# A minibinder for a bacterial nucleotidyl transferase domain-containing protein

The surface this binder covers mixes exposed aromatic and leucine side chains with charged groups, spread over the helices and loops of a bacterial nucleotidyl transferase domain-containing protein. All structures and outcomes here are computed, with no experiment behind them.

Target: MINILIPIAGKSRIFEDQFFPKPLFEINDRTMIEYPLTALNRIQETKRFVFVAREDECVKFHLDKTLKLLTGRDTVIIRQQTETKGAACSCLLAIDHINNDSPLIISNADQYLDIDYNVLLKYFLDQDVDGGVVCFDSVHPQWSYAKLDADRTILQTAEKNPISRHAIAGLYYFKRGRDFIEAAEKTIEKQAHVNGIYYIAPVYNELVLKGCRLKAFLVENDRYYSFYSFARIREFEKLNIKI

Starting 72-residue binder: SSEEEEEEEMKKKIIRLIIRVWRIVASNLEEAEEIMEEIKELASQVEDLTDEIDEAIREASEAVEEMKEALQ

Predicted starting complex, target first:
Amino acid sequence: MINILIPIAGKSRIFEDQFFPKPLFEINDRTMIEYPLTALNRIQETKRFVFVAREDECVKFHLDKTLKLLTGRDTVIIRQQTETKGAACSCLLAIDHINNDSPLIISNADQYLDIDYNVLLKYFLDQDVDGGVVCFDSVHPQWSYAKLDADRTILQTAEKNPISRHAIAGLYYFKRGRDFIEAAEKTIEKQAHVNGIYYIAPVYNELVLKGCRLKAFLVENDRYYSFYSFARIREFEKLNIKI
Amino acid sequence: SSEEEEEEEMKKKIIRLIIRVWRIVASNLEEAEEIMEEIKELASQVEDLTDEIDEAIREASEAVEEMKEALQ
Repeated sequence: MINILIPIAGKSRIFEDQFFPKPLFEINDRTMIEYPLTALNRIQETKRFVFVAREDECVKFHLDKTLKLLTGRDTVIIRQQTETKGAACSCLLAIDHINNDSPLIISNADQYLDIDYNVLLKYFLDQDVDGGVVCFDSVHPQWSYAKLDADRTILQTAEKNPISRHAIAGLYYFKRGRDFIEAAEKTIEKQAHVNGIYYIAPVYNELVLKGCRLKAFLVENDRYYSFYSFARIREFEKLNIKI
Repeated sequence: SSEEEEEEEMKKKIIRLIIRVWRIVASNLEEAEEIMEEIKELASQVEDLTDEIDEAIREASEAVEEMKEALQ
């Protein structure tokens, strides 16, 4: 069984003036959260969704009920009461559900990653990796980055610092959820944040130090769309992709 | 069969309408009420709604009624 963890309780400055919370903002007649769920729901292996969602958004907009209807009755909703210092911290709120030997996927909620996750999972399983990421080509400073060797082994990760041309899409694989928990706790202990914010990608540096096998799966840029701005959302809408 | 495909498409439509009710009930109660009537009409045409869809319809109806009471 694979645990799929989606932190959606972060604040977004560009959405502060919007009536609807970001996960429920509509893009071409679908809520934003439906876009990453489309591919994740097609994973054939037995899976369980775990969301970290804001308590106030669950109460006012019934976000928790929508998430369960989209992903099934076994879905876990963790209601975050107060803001955390980033997605890595929010993911730690799921410790009771992911601190185990089951595989873990962490996915951003504000993206469309148009790949076959069964192919991705086979790629990681065939190489018996301890963790992995999905990368696309970019040098724009806004992304997370993975420095790779010739065999696509992850040598280092960085947030908002293009240490390579391999930008990380918002999908993070761990063979065992306990490895993520341990690495995230060490990242926080060492204060390895960017401007006070603990992101997920730097967590892989603790796995590198531990000697873990880490691989990147490379995708073409037209397979990944991030909804980090209204301009990017408008560009995505012009593609008229139906989910 | 073609009837099974039509029924599955109707269930998908019901699910999307439920999600829309939950999204908008706080801001557009009139539209949410109209959508609830459409959900009921579609549900009457499906012989075998799953327990999950039946429960979601009840919960969406409850959300609408709670908002009506709050607004008097």

The binder's first helix lies across target Phe20, His62, Lys65, Thr66, Leu69 and Leu70. The following loop reaches target Phe19, and the third helix runs past target His62, Lys65, Leu69 and Arg73. Each mutant is made from the current lead, initially the starting design, and compared with it. All edits are to the binder.

## Mutant 1

Q: Does Ser27→Met + Glu59→His weaken predicted binding?

A: Yes, greatly. In the lead, loop residue Ser27 touches target Phe19, and Glu59 in the third helix rests against target Lys65. The mutant has no reliable modelled pose, so its contacts cannot explain the loss. The starting design remains the lead.

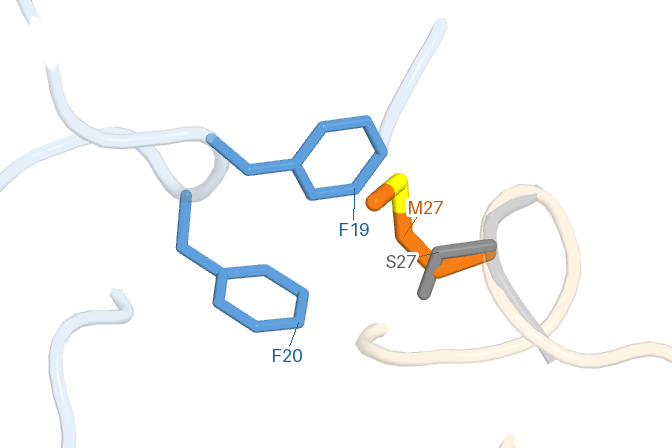
Ser27→Met, laid onto the earlier design's pose near target Phe19 and Phe20, with the old side chain gray, the new one orange and target residues blue. Here and below, any dashes link polar atoms that lie close in one sampled model; a bond that most other predictions lack is treated as absent in the text.

## Mutant 2

Q: How is predicted binding affected by Trp22→Glu + Arg23→Tyr?

A: Very negatively. In the lead's first helix, Trp22 covers target His62, Lys65, Thr66 and Leu69. Arg23 touches target Phe20, hydrogen-bonds to the Leu24 backbone and forms a salt bridge with Glu26. The mutant cannot be placed with confidence and is discarded. Replacing a broad ring with a charge may be costly, but either edit could be responsible.

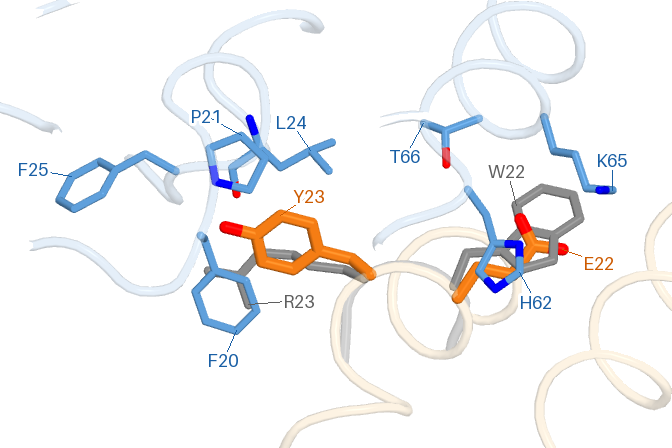
Trp22→Glu + Arg23→Tyr, laid onto the earlier design's pose near target Phe20, Leu24, His62 and Lys65.

## Mutant 3

Q: How does Arg23→Met + Ser27→Asp compare with the current lead?

A: It is predicted to do far better and becomes the lead. Met23 trades arginine's polar bonds for nonpolar contact with target Phe20 and Leu24. Asp27 stays against target Phe19 and adds a salt bridge to Lys60. Both changes plausibly suit their surroundings, although their shares are unknown. The gain comes despite the binder's Arg20 also losing its bridge to target Glu26, and Ala63 leaving target His62.

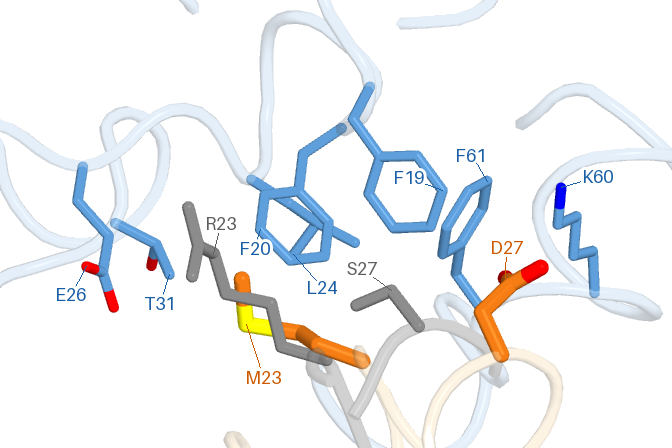
Arg23→Met + Ser27→Asp with target Phe19, Phe20, Leu24, Glu26 and Lys60.

## Mutant 4

Q: Would Trp22→Phe + Met23→Ala be worth adopting?

A: No, predicted binding declines sharply. Phe22 holds target His62 and Lys65 but no longer reaches Thr66 or Leu69, while Ala23 keeps target Phe20 and loses Leu24. The binder's Glu55 also loses a salt bridge to target Arg73. Shrinking two neighbours together may leave too little surface buried.

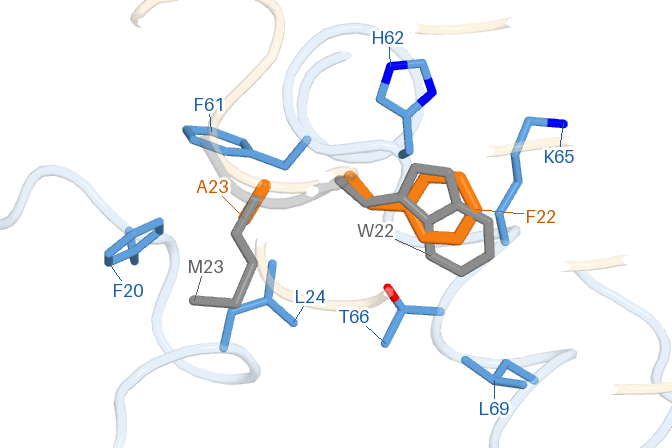
Trp22→Phe + Met23→Ala with target Phe20, Leu24, His62, Lys65, Thr66 and Leu69.

## Mutant 5

Q: Would you keep or drop Arg16→Lys + Glu59→Asp?

A: Drop it; modelled binding suffers. In the first helix, Arg16 sits against the like-charged target Arg30, whereas Lys16 touches target Asp29 and hydrogen-bonds to its backbone. That looks favorable, but Asp59 loses glutamate's packing and salt bridge with target Lys65. Aspartate, one carbon shorter, probably cannot span the gap.

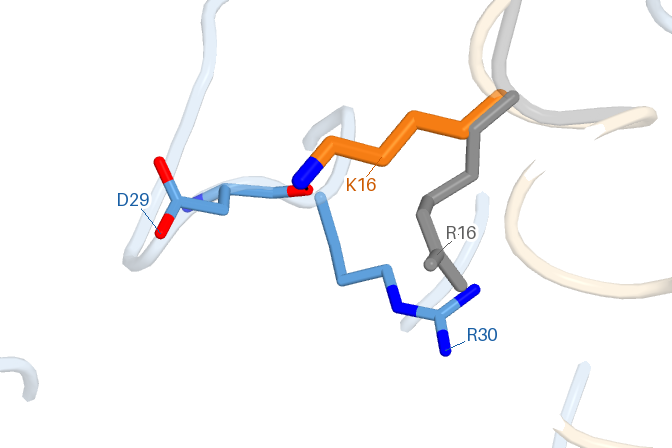
Arg16→Lys with target Asp29 and Arg30.

## Mutant 6

Q: Is Arg20→Lys + Glu59→Thr expected to weaken binding?

A: Yes, so the lead stands. First-helix Arg20 only grazes target Phe20 and Glu26, and Lys20 grazes just Glu26. Thr59 still touches target Lys65 but has no charge to pair with it, and the binder's Glu55 loses its bridge to target Arg73. The missing charge pairs are a plausible cause.

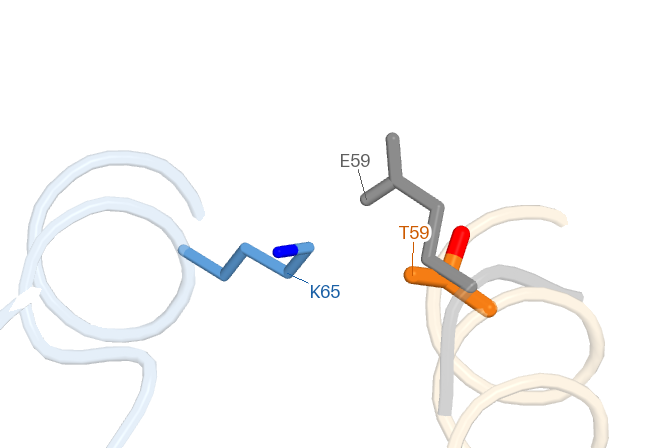
Glu59→Thr with target Lys65.

## Mutant 7

Q: What does Asp27→Pro + Glu55→Leu do to predicted binding?

A: It lowers it greatly, and the mutant is set aside. Pro27 keeps contact with target Phe19 but cannot bridge to Lys60. In the third helix, Leu55 has no lasting target contact, where glutamate pairs with Arg73. Removing two acids that face basic residues probably explains the loss, and proline may also constrain the loop.

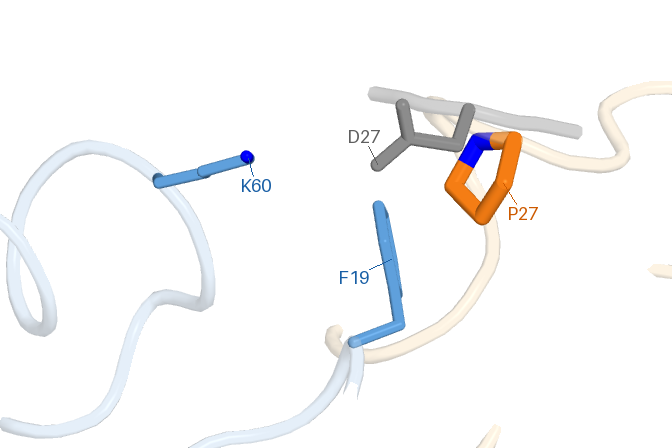
Asp27→Pro with target Phe19 and Lys60.

## Mutant 8

Q: How does Trp22→Phe + Met67→Arg fare against the current lead?

A: It is predicted to outperform it by a wide margin and takes over. Phe22 again touches only target His62 and Lys65, and position 67 in the third helix makes no stable target contact before or after. Elsewhere, binder Glu52 now meets target Gly72 and binder Ala63 regains target His62. The helices may seat better, but the edited residues' own contacts do not explain the gain. Phe22 is evidently compatible with a good score, which casts suspicion on Ala23 in mutant 4.

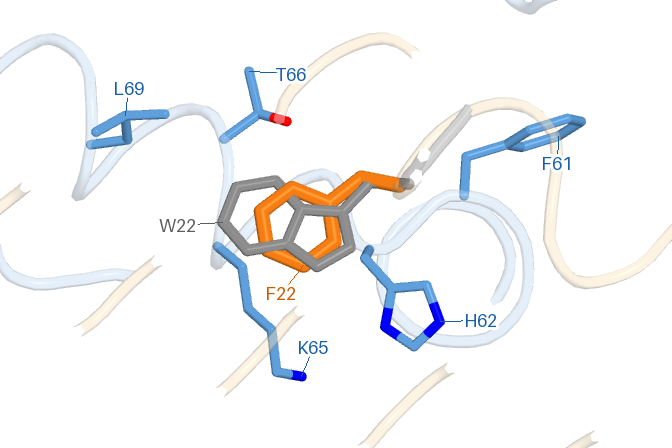
Trp22→Phe with target His62, Lys65, Thr66 and Leu69.

## Mutant 9

Q: Would Met23→Ala + Glu31→Gly be worth keeping?

A: No, computed binding declines. Ala23 again touches target Phe20 without reaching Leu24. The binder's Arg20 regains its bridge to target Glu26, while its Glu52 leaves target Gly72. Position 31 stays off the interface, though glycine could loosen the second helix. Two losses with Ala23 suggest that methionine's reach matters.

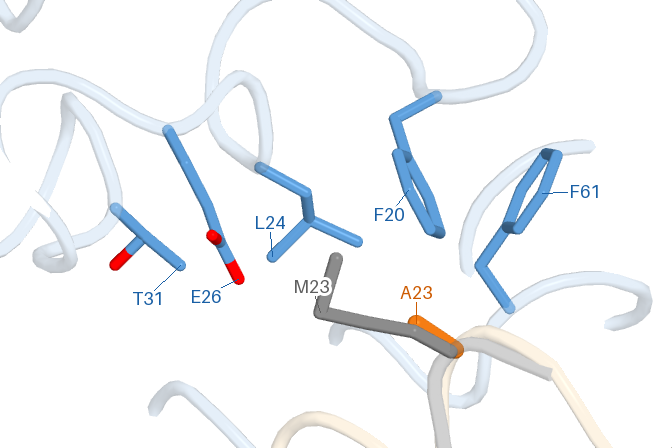
Met23→Ala with target Phe20 and Leu24.

## Mutant 10

Q: Should Phe22→Tyr + Asp51→Arg be kept or dropped?

A: Dropped; predicted binding is weaker. Tyr22 makes the same contacts as phenylalanine, with target His62 and Lys65. In the third helix, Asp51 pairs with target Arg73, whereas Arg51 finds no steady partner and may be repelled. Binder Glu59 picks up a bridge to Arg73, but binder Glu52 and Ala56 lose their packing on target Gly72, Arg73 and Leu69, suggesting that this helix shifts.

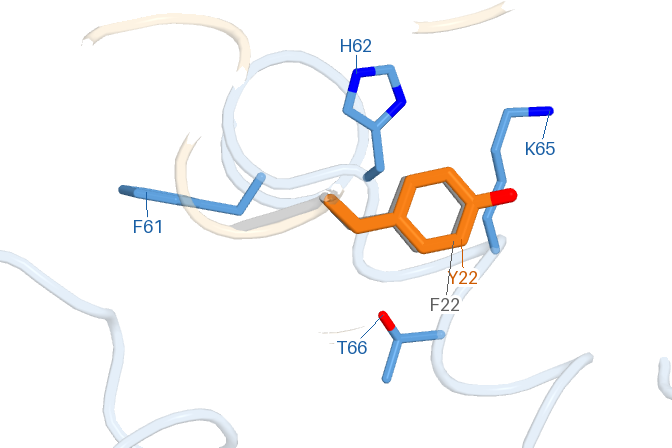
Phe22→Tyr with target His62 and Lys65.

## Mutant 11

Q: Does Met23→Trp + Ala26→Asp make this a weaker binder in the model?

A: Yes, much weaker, so neither edit is kept. Trp23 touches target Phe20 and Phe61 instead of Phe20 and Leu24. Loop residue Asp26 forms a salt bridge with target Lys60, which alanine only brushes. However, the binder's Arg16, Ile24 and Asp27 lose their packing on target Arg30, Phe20 and Phe19, respectively. The bulky ring or the added acid may displace these neighbours.

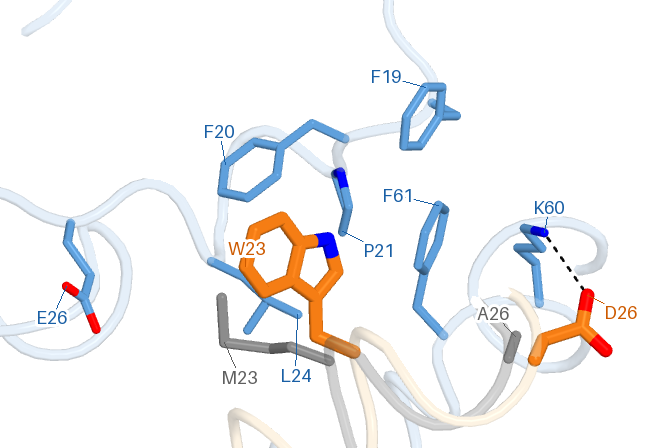
Met23→Trp + Ala26→Asp with target Phe19, Phe20, Leu24, Lys60 and Phe61.

## Mutant 12

Q: How does predicted binding respond to Ile15→Leu + Arg20→Phe?

A: It falls steeply, and the lead is unchanged. In the first helix, Leu15 touches target Leu69 as isoleucine does, and Phe20, like arginine, merely skims the target's own Phe20. The new ring thus buries little. Binder Glu52 loses contact with target Gly72 and Arg73, but the contacts hardly account for so large a drop.

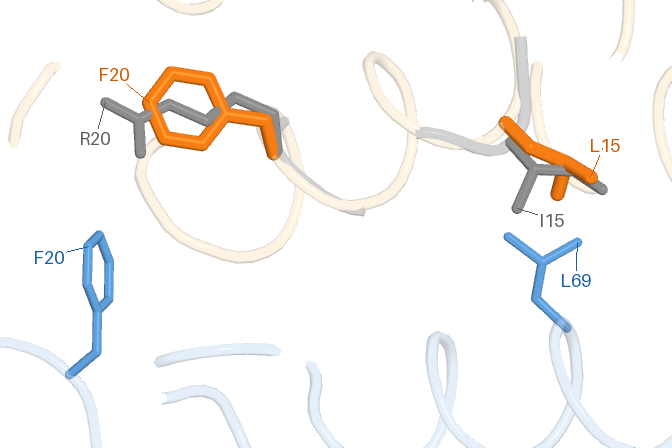
Ile15→Leu + Arg20→Phe with target Phe20 and Leu69.

## Mutant 13

Q: How does Ile15→Thr + Glu52→Asn measure up to the current lead?

A: It is predicted to do better and becomes the lead. The smaller Thr15 still touches target Leu69. Where Glu52 rests on target Gly72 and Arg73, Asn52 packs against Leu69 and hydrogen-bonds to both its backbone and Arg73. Binder Glu59 also gains a bridge to Arg73. An amide can donate a hydrogen bond to a backbone carbonyl, which a carboxylate cannot. This may underlie the gain, though Thr15 could contribute.

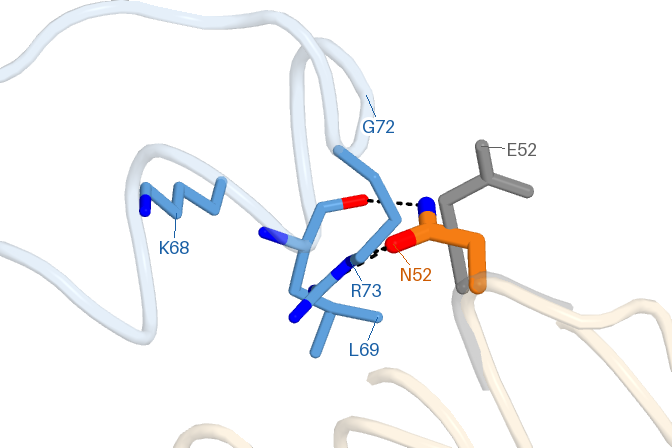
Glu52→Asn with target Leu69, Gly72 and Arg73.

## Mutant 14

Q: Would Thr15→Phe + Asp27→Gln be worth adopting?

A: No, expected binding drops sharply. Phe15 adds target Leu70 to its Leu69 contact, and binder Ile19 also reaches Leu69. Yet neutral Gln27 keeps only target Phe19, losing the Lys60 bridge, and the binder's Asn52, Glu55 and Glu59 all lose interactions with target Arg73. The extra nonpolar contact apparently cannot pay for these losses.

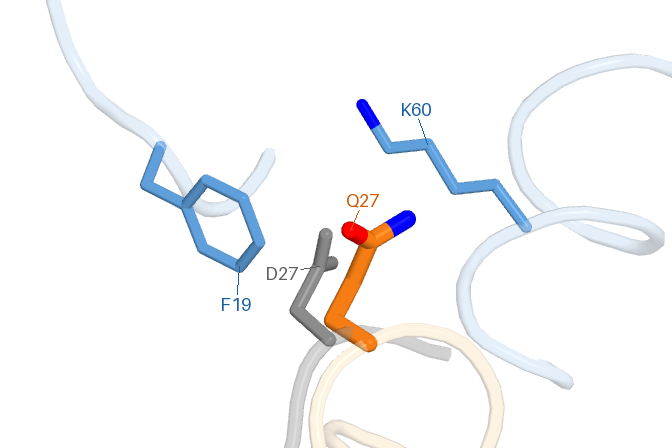
Asp27→Gln with target Phe19 and Lys60.

## Mutant 15

Q: Would you keep or drop Phe22→Gln + Glu59→Gln?

A: Drop it; predicted binding suffers. Gln22 still touches target His62 and Lys65 and adds hydrogen bonds to His62. Gln59 stays against target Lys65 but loses the Arg73 bridge. Binder Asn52 also loses its bond to Arg73, and binder Ala63 leaves His62. The new hydrogen bonds seem a poor exchange for a ring and a charge.

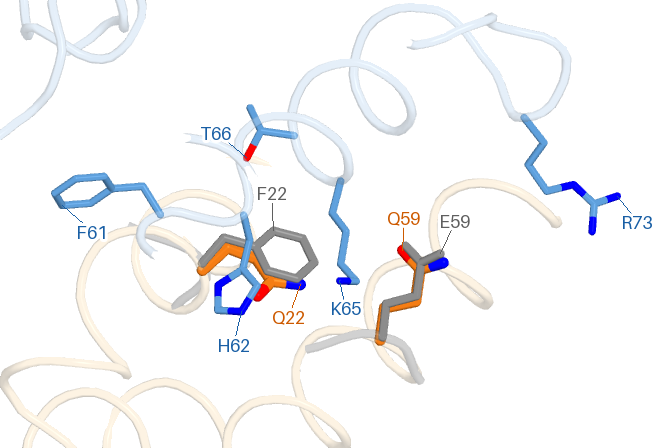
Phe22→Gln + Glu59→Gln with target His62, Lys65 and Arg73.

## What the predictions favor

The best design is mutant 13, which carries Ile15→Thr + Trp22→Phe + Arg23→Met + Ser27→Asp + Glu52→Asn + Met67→Arg. It has a confidently modelled interface and is predicted to bind far better than the start.

Final binder: SSEEEEEEEMKKKITRLIIRVFMIVADNLEEAEEIMEEIKELASQVEDLTDNIDEAIREASEAVEERKEALQ

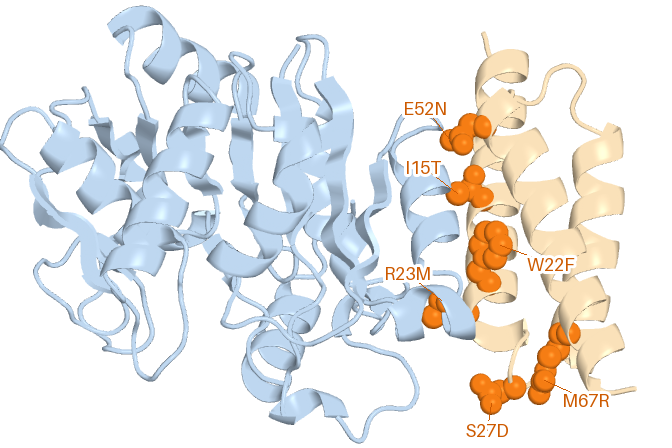
The final complex, with the target pale blue, the binder pale orange and side chains that differ from the start as orange spheres.

Because the edits come in pairs, preferences at single positions are inferences. The predictions favor a largely nonpolar first helix: Thr15, Ile18 and Ile19 over target Thr66, Leu69 and Leu70, phenylalanine at 22 against target His62 and Lys65, and flexible Met23 reaching target Phe20 and Leu24, supported by Ile24.

Around this core, they favor partners for the target's basic residues: Asp27 for Lys60, Glu55 and Glu59 along Arg73 and Lys65, and Asn52 bonding to Arg73 and the Leu69 backbone.

Changes to avoid, judging by the mutants that contain them, are shortening or neutralizing Glu59, removing the acid at 27 or 55, and placing arginine at 51. The same goes for alanine or tryptophan at 23, glutamate or glutamine at 22, and phenylalanine at 15 or 20. An added contact appears to be worth little if it unseats those around it.